A minibinder against a MerR-type helix-turn-helix protein

A tyrosine, offering both a broad aromatic ring and a hydrogen-bonding hydroxyl, sat in a loop of the target, an HTH merR-type domain-containing protein. The site around it combined loop and helix surfaces and was rich in lysine and arginine.

Target sequence: MYIGELAALKGTTPKAIRHYEKLGLLPVAKRKGNYRIYAAIDVQSVKMIRLAQAVGFSLAELYDLSVLKYQQNRFPVEVAKALIANKHQQILEHQQALNRLQENLKQLEDEITQTYMTDNSAV

The starting minibinder had 92 residues: MTLKEAIEAGDEEEGLRIFLSLYLGFEAGGNEAPYRAFVDEVSQVMTEDLLDEYEDAAFDYKQKYPGKDEAALRALLREFVLKAIARARAAQ

The two are predicted to dock like this:
Amino acid sequence: MYIGELAALKGTTPKAIRHYEKLGLLPVAKRKGNYRIYAAIDVQSVKMIRLAQAVGFSLAELYDLSVLKYQQNRFPVEVAKALIANKHQQILEHQQALNRLQENLKQLEDEITQTYMTDNSAV
Amino acid sequence: MTLKEAIEAGDEEEGLRIFLSLYLGFEAGGNEAPYRAFVDEVSQVMTEDLLDEYEDAAFDYKQKYPGKDEAALRALLREFVLKAIARARAAQ
């Protein structure tokens, strides 16, 4: 599989995939001639990177994990799980804020109705 | 004639004709022979940096023209034929 196919399959760009390699999130690509080639393991790695970004992890946060992976010569699963748990808590807090905003919007609608619909008889 | 031979000869129109044929075979997919031919021939005329530029431009073309645009495709491929010719001449 080549870089353009991988990018299209995972909803990203060739530039992003080359950047993932620079950050150590992907290994240095194997090549046929000057063409980068990718295997099923690389497709899975890009899927995980894209999923992490979709749930709000920055490339800087992912880079920090790759640095730990290099230093420990293994993926730091417990650190990754702690970061995921923290992200989940942030999402719960945002859900509560959005619920309060929705309630305030309903209150605004009711206040407008009470103030101006009762004045509707004045035309 | 191969894409490399056309590029080394500085033959822009023959280079474009060959590159377009290789591109259409590659984009048809499903058959390894046209796919391998594209990769093998393009690798011989493009450095890694030029290939990165091509892959970015080809990806952008496919995003902008999902139904294909013949004029835009020819312009894209001609650009990279010209760049490959220029690099071949500089290496001589």

All structures and effects on binding described here were computed, reflecting a prediction model's judgment of the interface, and none was measured. Each design was compared with the parent sequence, meaning the best one up to that point.

The first design combined the binder swaps V39->Y, L51->F and D56->W, and was predicted to diminish binding greatly. V39, on the binder's third helix, had rested against target Y2 and Y35. On the fourth helix, L51 had met target N34 and Y35, and D56 had formed a salt bridge with target R18. The variant could not be placed reliably, so crowding by the aromatic rings and loss of the charge pair were only plausible causes.

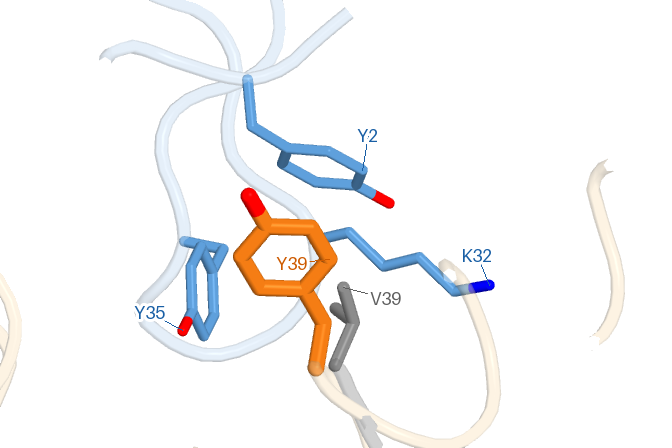
V39->Y overlaid on the parent pose near target Y2, K32 and Y35, with the old side chain gray, the new one orange and target residues blue. Only one of the repeated predictions is pictured each time, with dashes for its possible hydrogen bonds; some don't hold up in repeat predictions, and the text doesn't count them.

Together, F38->Y, T47->S and E55->D diminished predicted binding. Binder F38 and T47 had only grazed the target, whereas E55 had lain against target I3 and hydrogen-bonded to target Y35. A shorter aspartate might have fallen short of those partners, though no dependable pose emerged to show it.

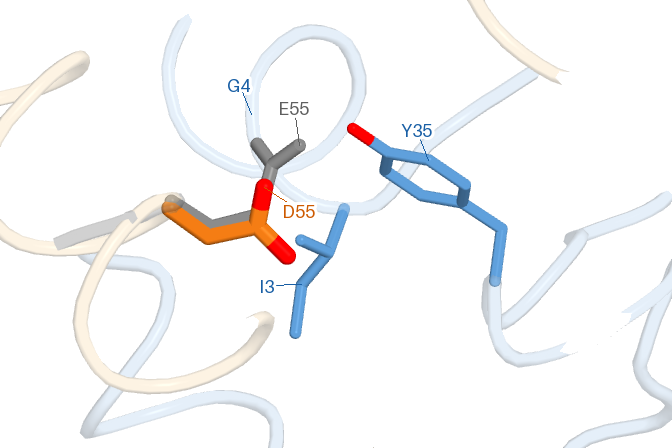
E55->D beside target I3, G4 and Y35.

The single swap L51->E was predicted to diminish binding. Leucine had supplied a nonpolar surface to target N34 and Y35. Where the glutamate lay was uncertain, but a carboxylate in that spot would probably have given up water without gaining a compensating partner.

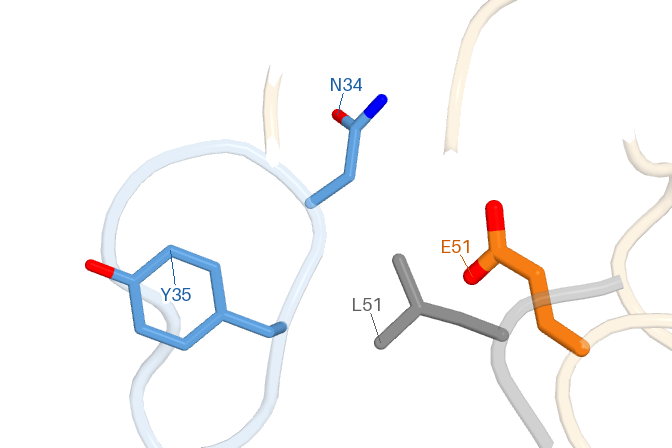
L51->E with target N34 and Y35.

With V42->L, D52->R and E55->W, modelled binding diminished sharply. Binder V42 and E55 had both touched target Y35, and D52 had formed salt bridges with target R18 and R36. Placing an arginine between arginines suggested repulsion, but the complex was poorly defined and the other swaps could have contributed.

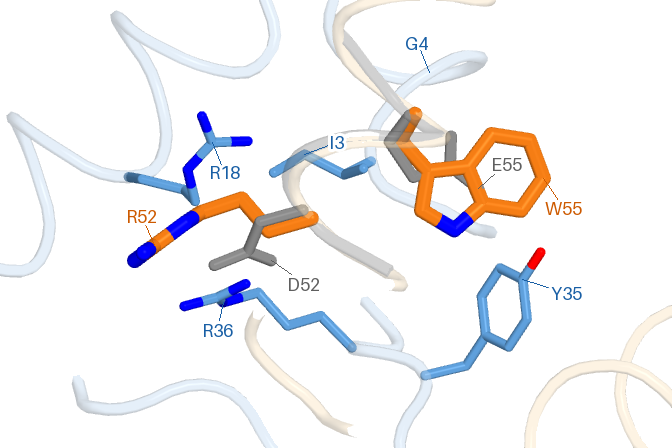
E55->W and D52->R overlaid on the parent pose, with target I3, G4, R18, Y35 and R36.

A design carrying Y54->W, E55->N and F59->N was predicted to diminish binding severely. Binder Y54 had merely brushed target Y35, but E55 had hydrogen-bonded to it, and F59 had covered a patch formed by target A7, A8, T13 and P14. Small, polar asparagine seemed a poor substitute for a ring on that largely nonpolar surface, although no trustworthy pose was obtained.

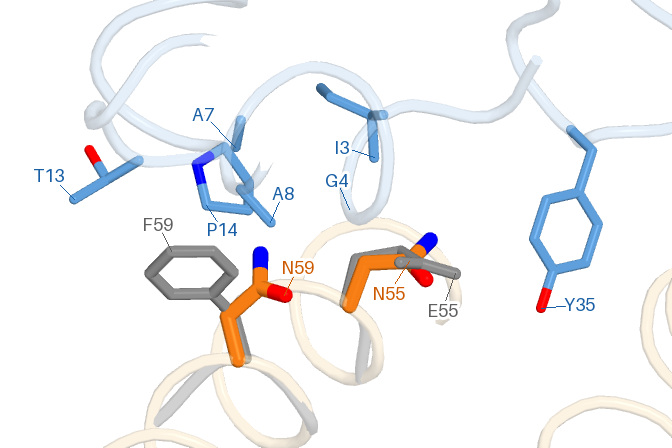
F59->N and E55->N overlaid on the parent pose, with target I3, A7, A8, T13, P14 and Y35.

The swaps S43->D, L51->M and D56->I greatly diminished computed binding. Binder S43 had made a backbone hydrogen bond to target N34, which L51 also touched, and D56 had met target K15 and R18. Isoleucine could not preserve the salt bridge to that arginine, but its share of the loss in this unsettled complex was unknown.

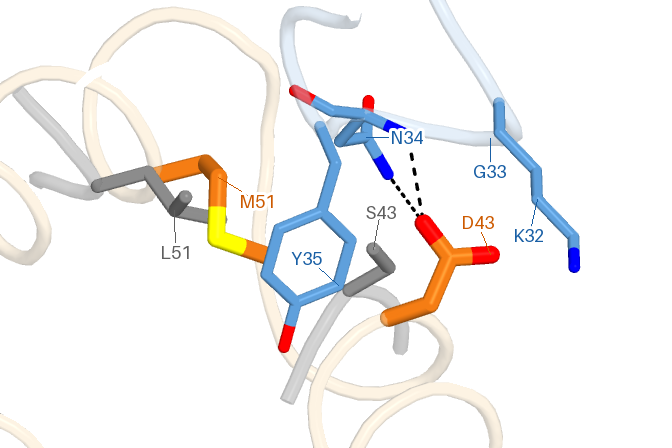
S43->D and L51->M beside target K32, G33, N34 and Y35.

On its own, L51->V was predicted to boost binding. Valine kept the contacts with target N34 and Y35. Elsewhere, binder R36 now leaned on target K32, and binder S43 gained contact with target G33 and a hydrogen bond to the backbone of target N34. The smaller nonpolar side chain apparently let the loop settle closer. This design became the parent sequence.

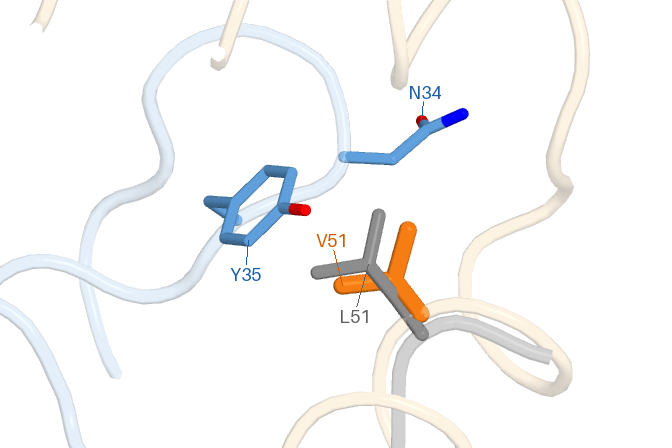
L51->V with target N34 and Y35.

Next came F26->M, V42->L and D56->P, which were expected to diminish binding substantially. Binder F26 had lain against target Y2, V42 against target Y35, and D56 against target K15 and R18. Proline removed a charge and, lacking a backbone amide hydrogen, may have distorted the fourth helix. The model gave no firm placement with which to check this.

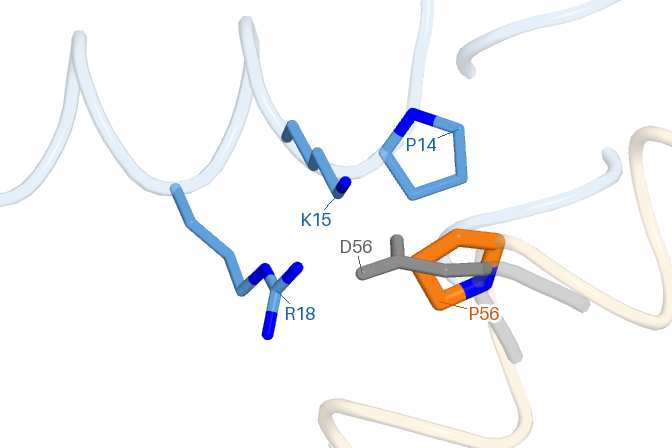
D56->P near target P14, K15 and R18.

Taken alone, D52->R strongly diminished predicted binding. In the parent sequence, the aspartate had touched target R18 and paired with target R36. Although the new geometry was uncertain, the isolated swap supported the inference that this basic patch disfavored a positive charge.

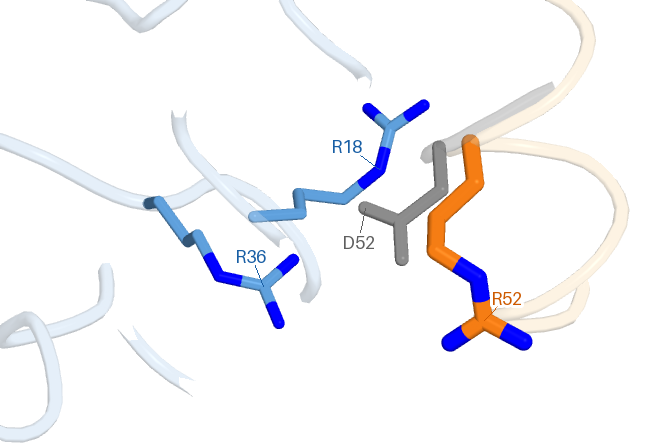
D52->R with target R18 and R36.

The swap V51->F was predicted to diminish binding by a wide margin. Valine had fitted against target N34 and Y35, whereas phenylalanine yielded no reliable pose. The preference for valine over both leucine and phenylalanine suggested that space beside the loop was tight.

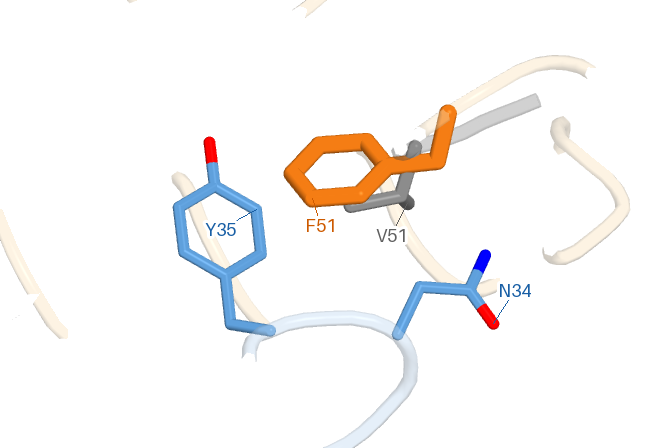
V51->F with target N34 and Y35.

When M46->R, E48->P and F59->Y were combined, computed binding diminished greatly. Binder M46 had made a backbone hydrogen bond to target N34, E48 had paired with target R31, and F59 had covered the patch around target A7 and P14. A strained backbone or a buried hydroxyl could have been responsible, but the variant's placement was unresolved and no swap could be singled out.

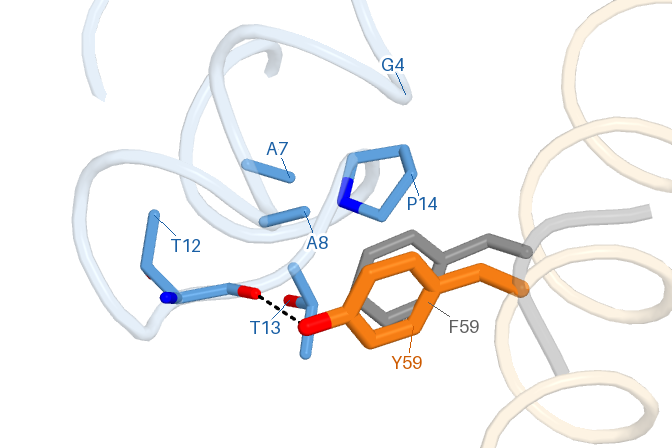
F59->Y among target G4, A7, A8, T12, T13 and P14.

The binder swaps Y35->N, R36->T and V42->I were together predicted to boost binding. Binder Y35 had contacted target Y2 and E5, while its replacement held no steady contact, a loss that did not explain the gain. Binder T36 still touched target K32 but no longer set a positive charge beside it, and I42 kept the contact with target Y35. Relief of repulsion was a reasonable explanation, though it was not tested alone. All three swaps entered the parent sequence.

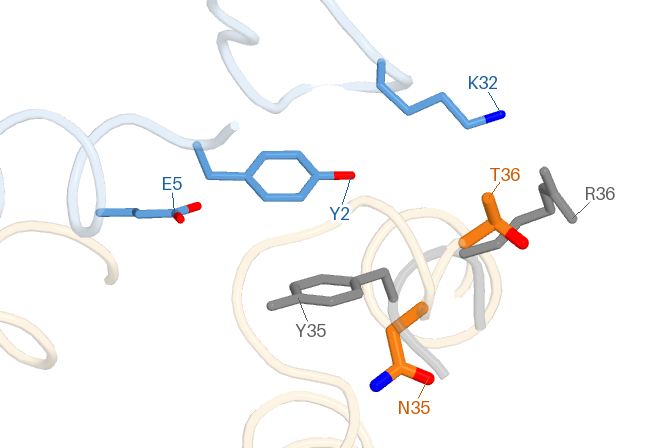
Binder R36->T and Y35->N near target Y2, E5 and K32.

A design with F26->L, D52->F and F59->S diminished modelled binding steeply. Binder F26 had touched target Y2, D52 had paired with target R36, and F59 had spanned target G4, A7, A8, T13 and P14. No clear pose resulted, plausibly because a salt bridge and broad aromatic packing were given up at once.

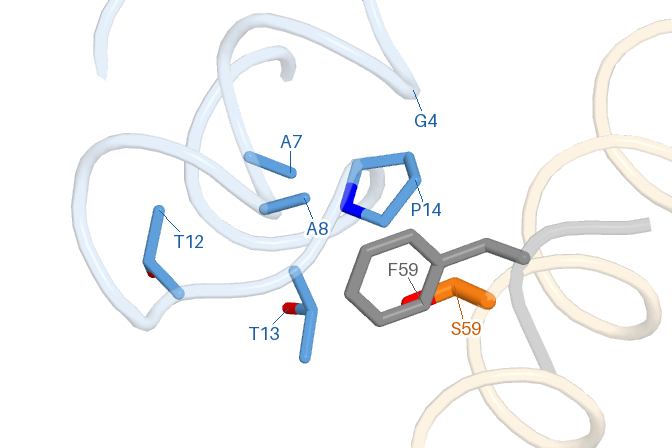
F59->S among target G4, A7, A8, T12, T13 and P14.

By itself, E55->W was predicted to diminish binding greatly. Tryptophan retained glutamate's contacts with target I3 and Y35 and also reached target Y2 and G4. However, binder F38 lost contact with target Y35, binder V39 with target K32, and binder S43 with target G33. The large ring seemed to gain local surface at the cost of prying the third helix from the target loop.

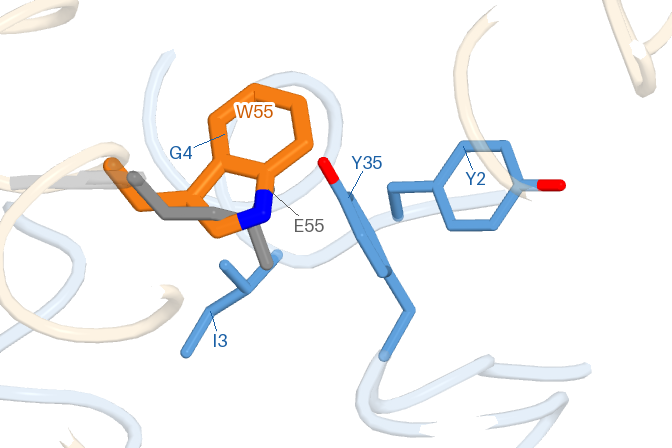
E55->W with target Y2, I3, G4 and Y35.

The combination of I42->T, T47->S and E48->A boosted predicted binding. Threonine kept isoleucine's packing against target Y35 and added a hydrogen bond to it. Binder S47, like the residue it replaced, only skimmed target N34, while A48 stayed against that asparagine but gave up the salt bridge to target R31. The new hydrogen bond may have outweighed that loss, although the swaps were not separated. All three were carried forward.

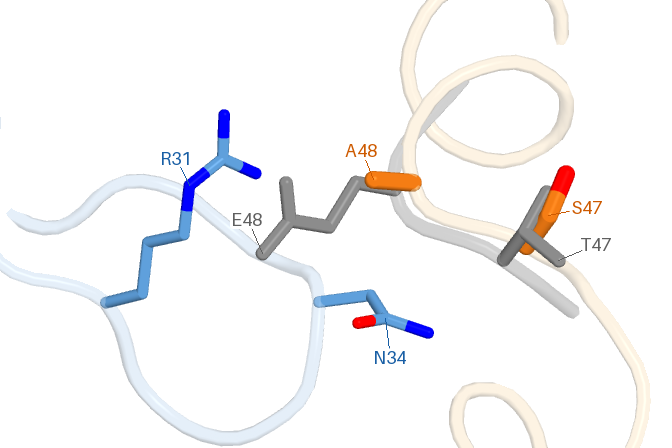
E48->A and T47->S near target R31 and N34.

With N35->K, predicted binding was essentially unchanged. Where the binder's asparagine had lacked a steady partner, lysine touched target Y2 and formed a salt bridge with target E5, and binder T36 gained a hydrogen bond to target K32. The added contacts did not account for the flat result, and the parent sequence was retained.

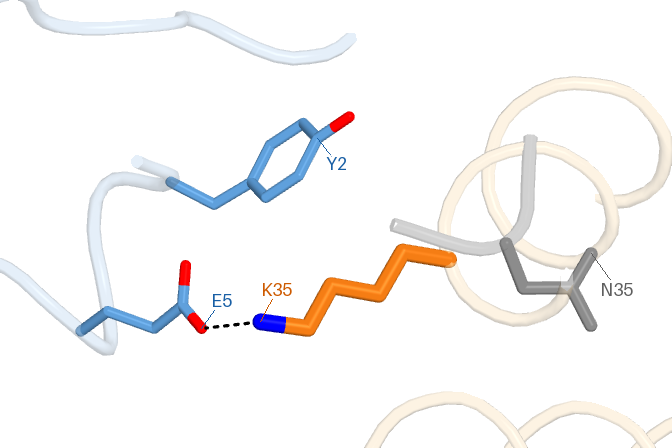
N35->K with target Y2 and E5.

The best design overall therefore carried Y35->N, R36->T, V42->T (by way of isoleucine), T47->S, E48->A and L51->V. It was predicted to bind far better than the start, with a confidently modelled interface.

Its sequence was: MTLKEAIEAGDEEEGLRIFLSLYLGFEAGGNEAPNTAFVDETSQVMSADLVDEYEDAAFDYKQKYPGKDEAALRALLREFVLKAIARARAAQ

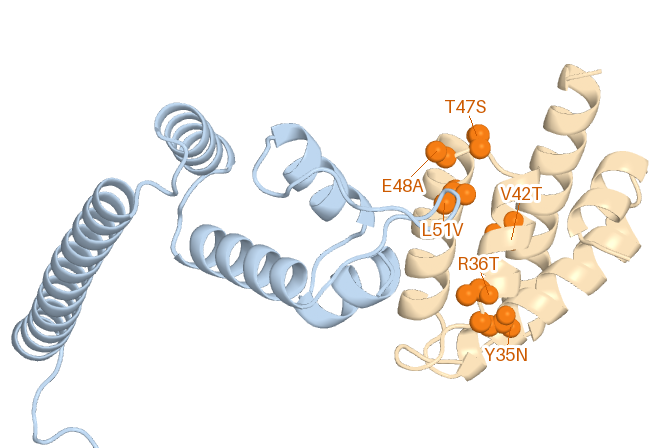
The whole final complex, with the target pale blue, the binder pale orange and side chains that differ from the start as orange spheres.

The predictions favored a binder that fitted closely around target N34 and Y35. That meant a compact nonpolar valine at binder position 51, packing from binder F38 and V39, and backbone hydrogen bonds from binder S43 and M46. Threonines at binder positions 42 and 36, one bonding to the target tyrosine and the other uncharged beside target K32, were also favored, though only tested alongside other swaps. Along the fourth helix, the preferred designs kept acidic D52 and D56 facing the target's arginines, E55 against target I3 and Y35, and the F59 ring over the alanine and proline patch, with the evidence for positions 56 and 59 coming only from combined swaps. The predictions argued most clearly against an aromatic ring or a negative charge at binder position 51, a positive charge at 52, and a bulky ring at 55.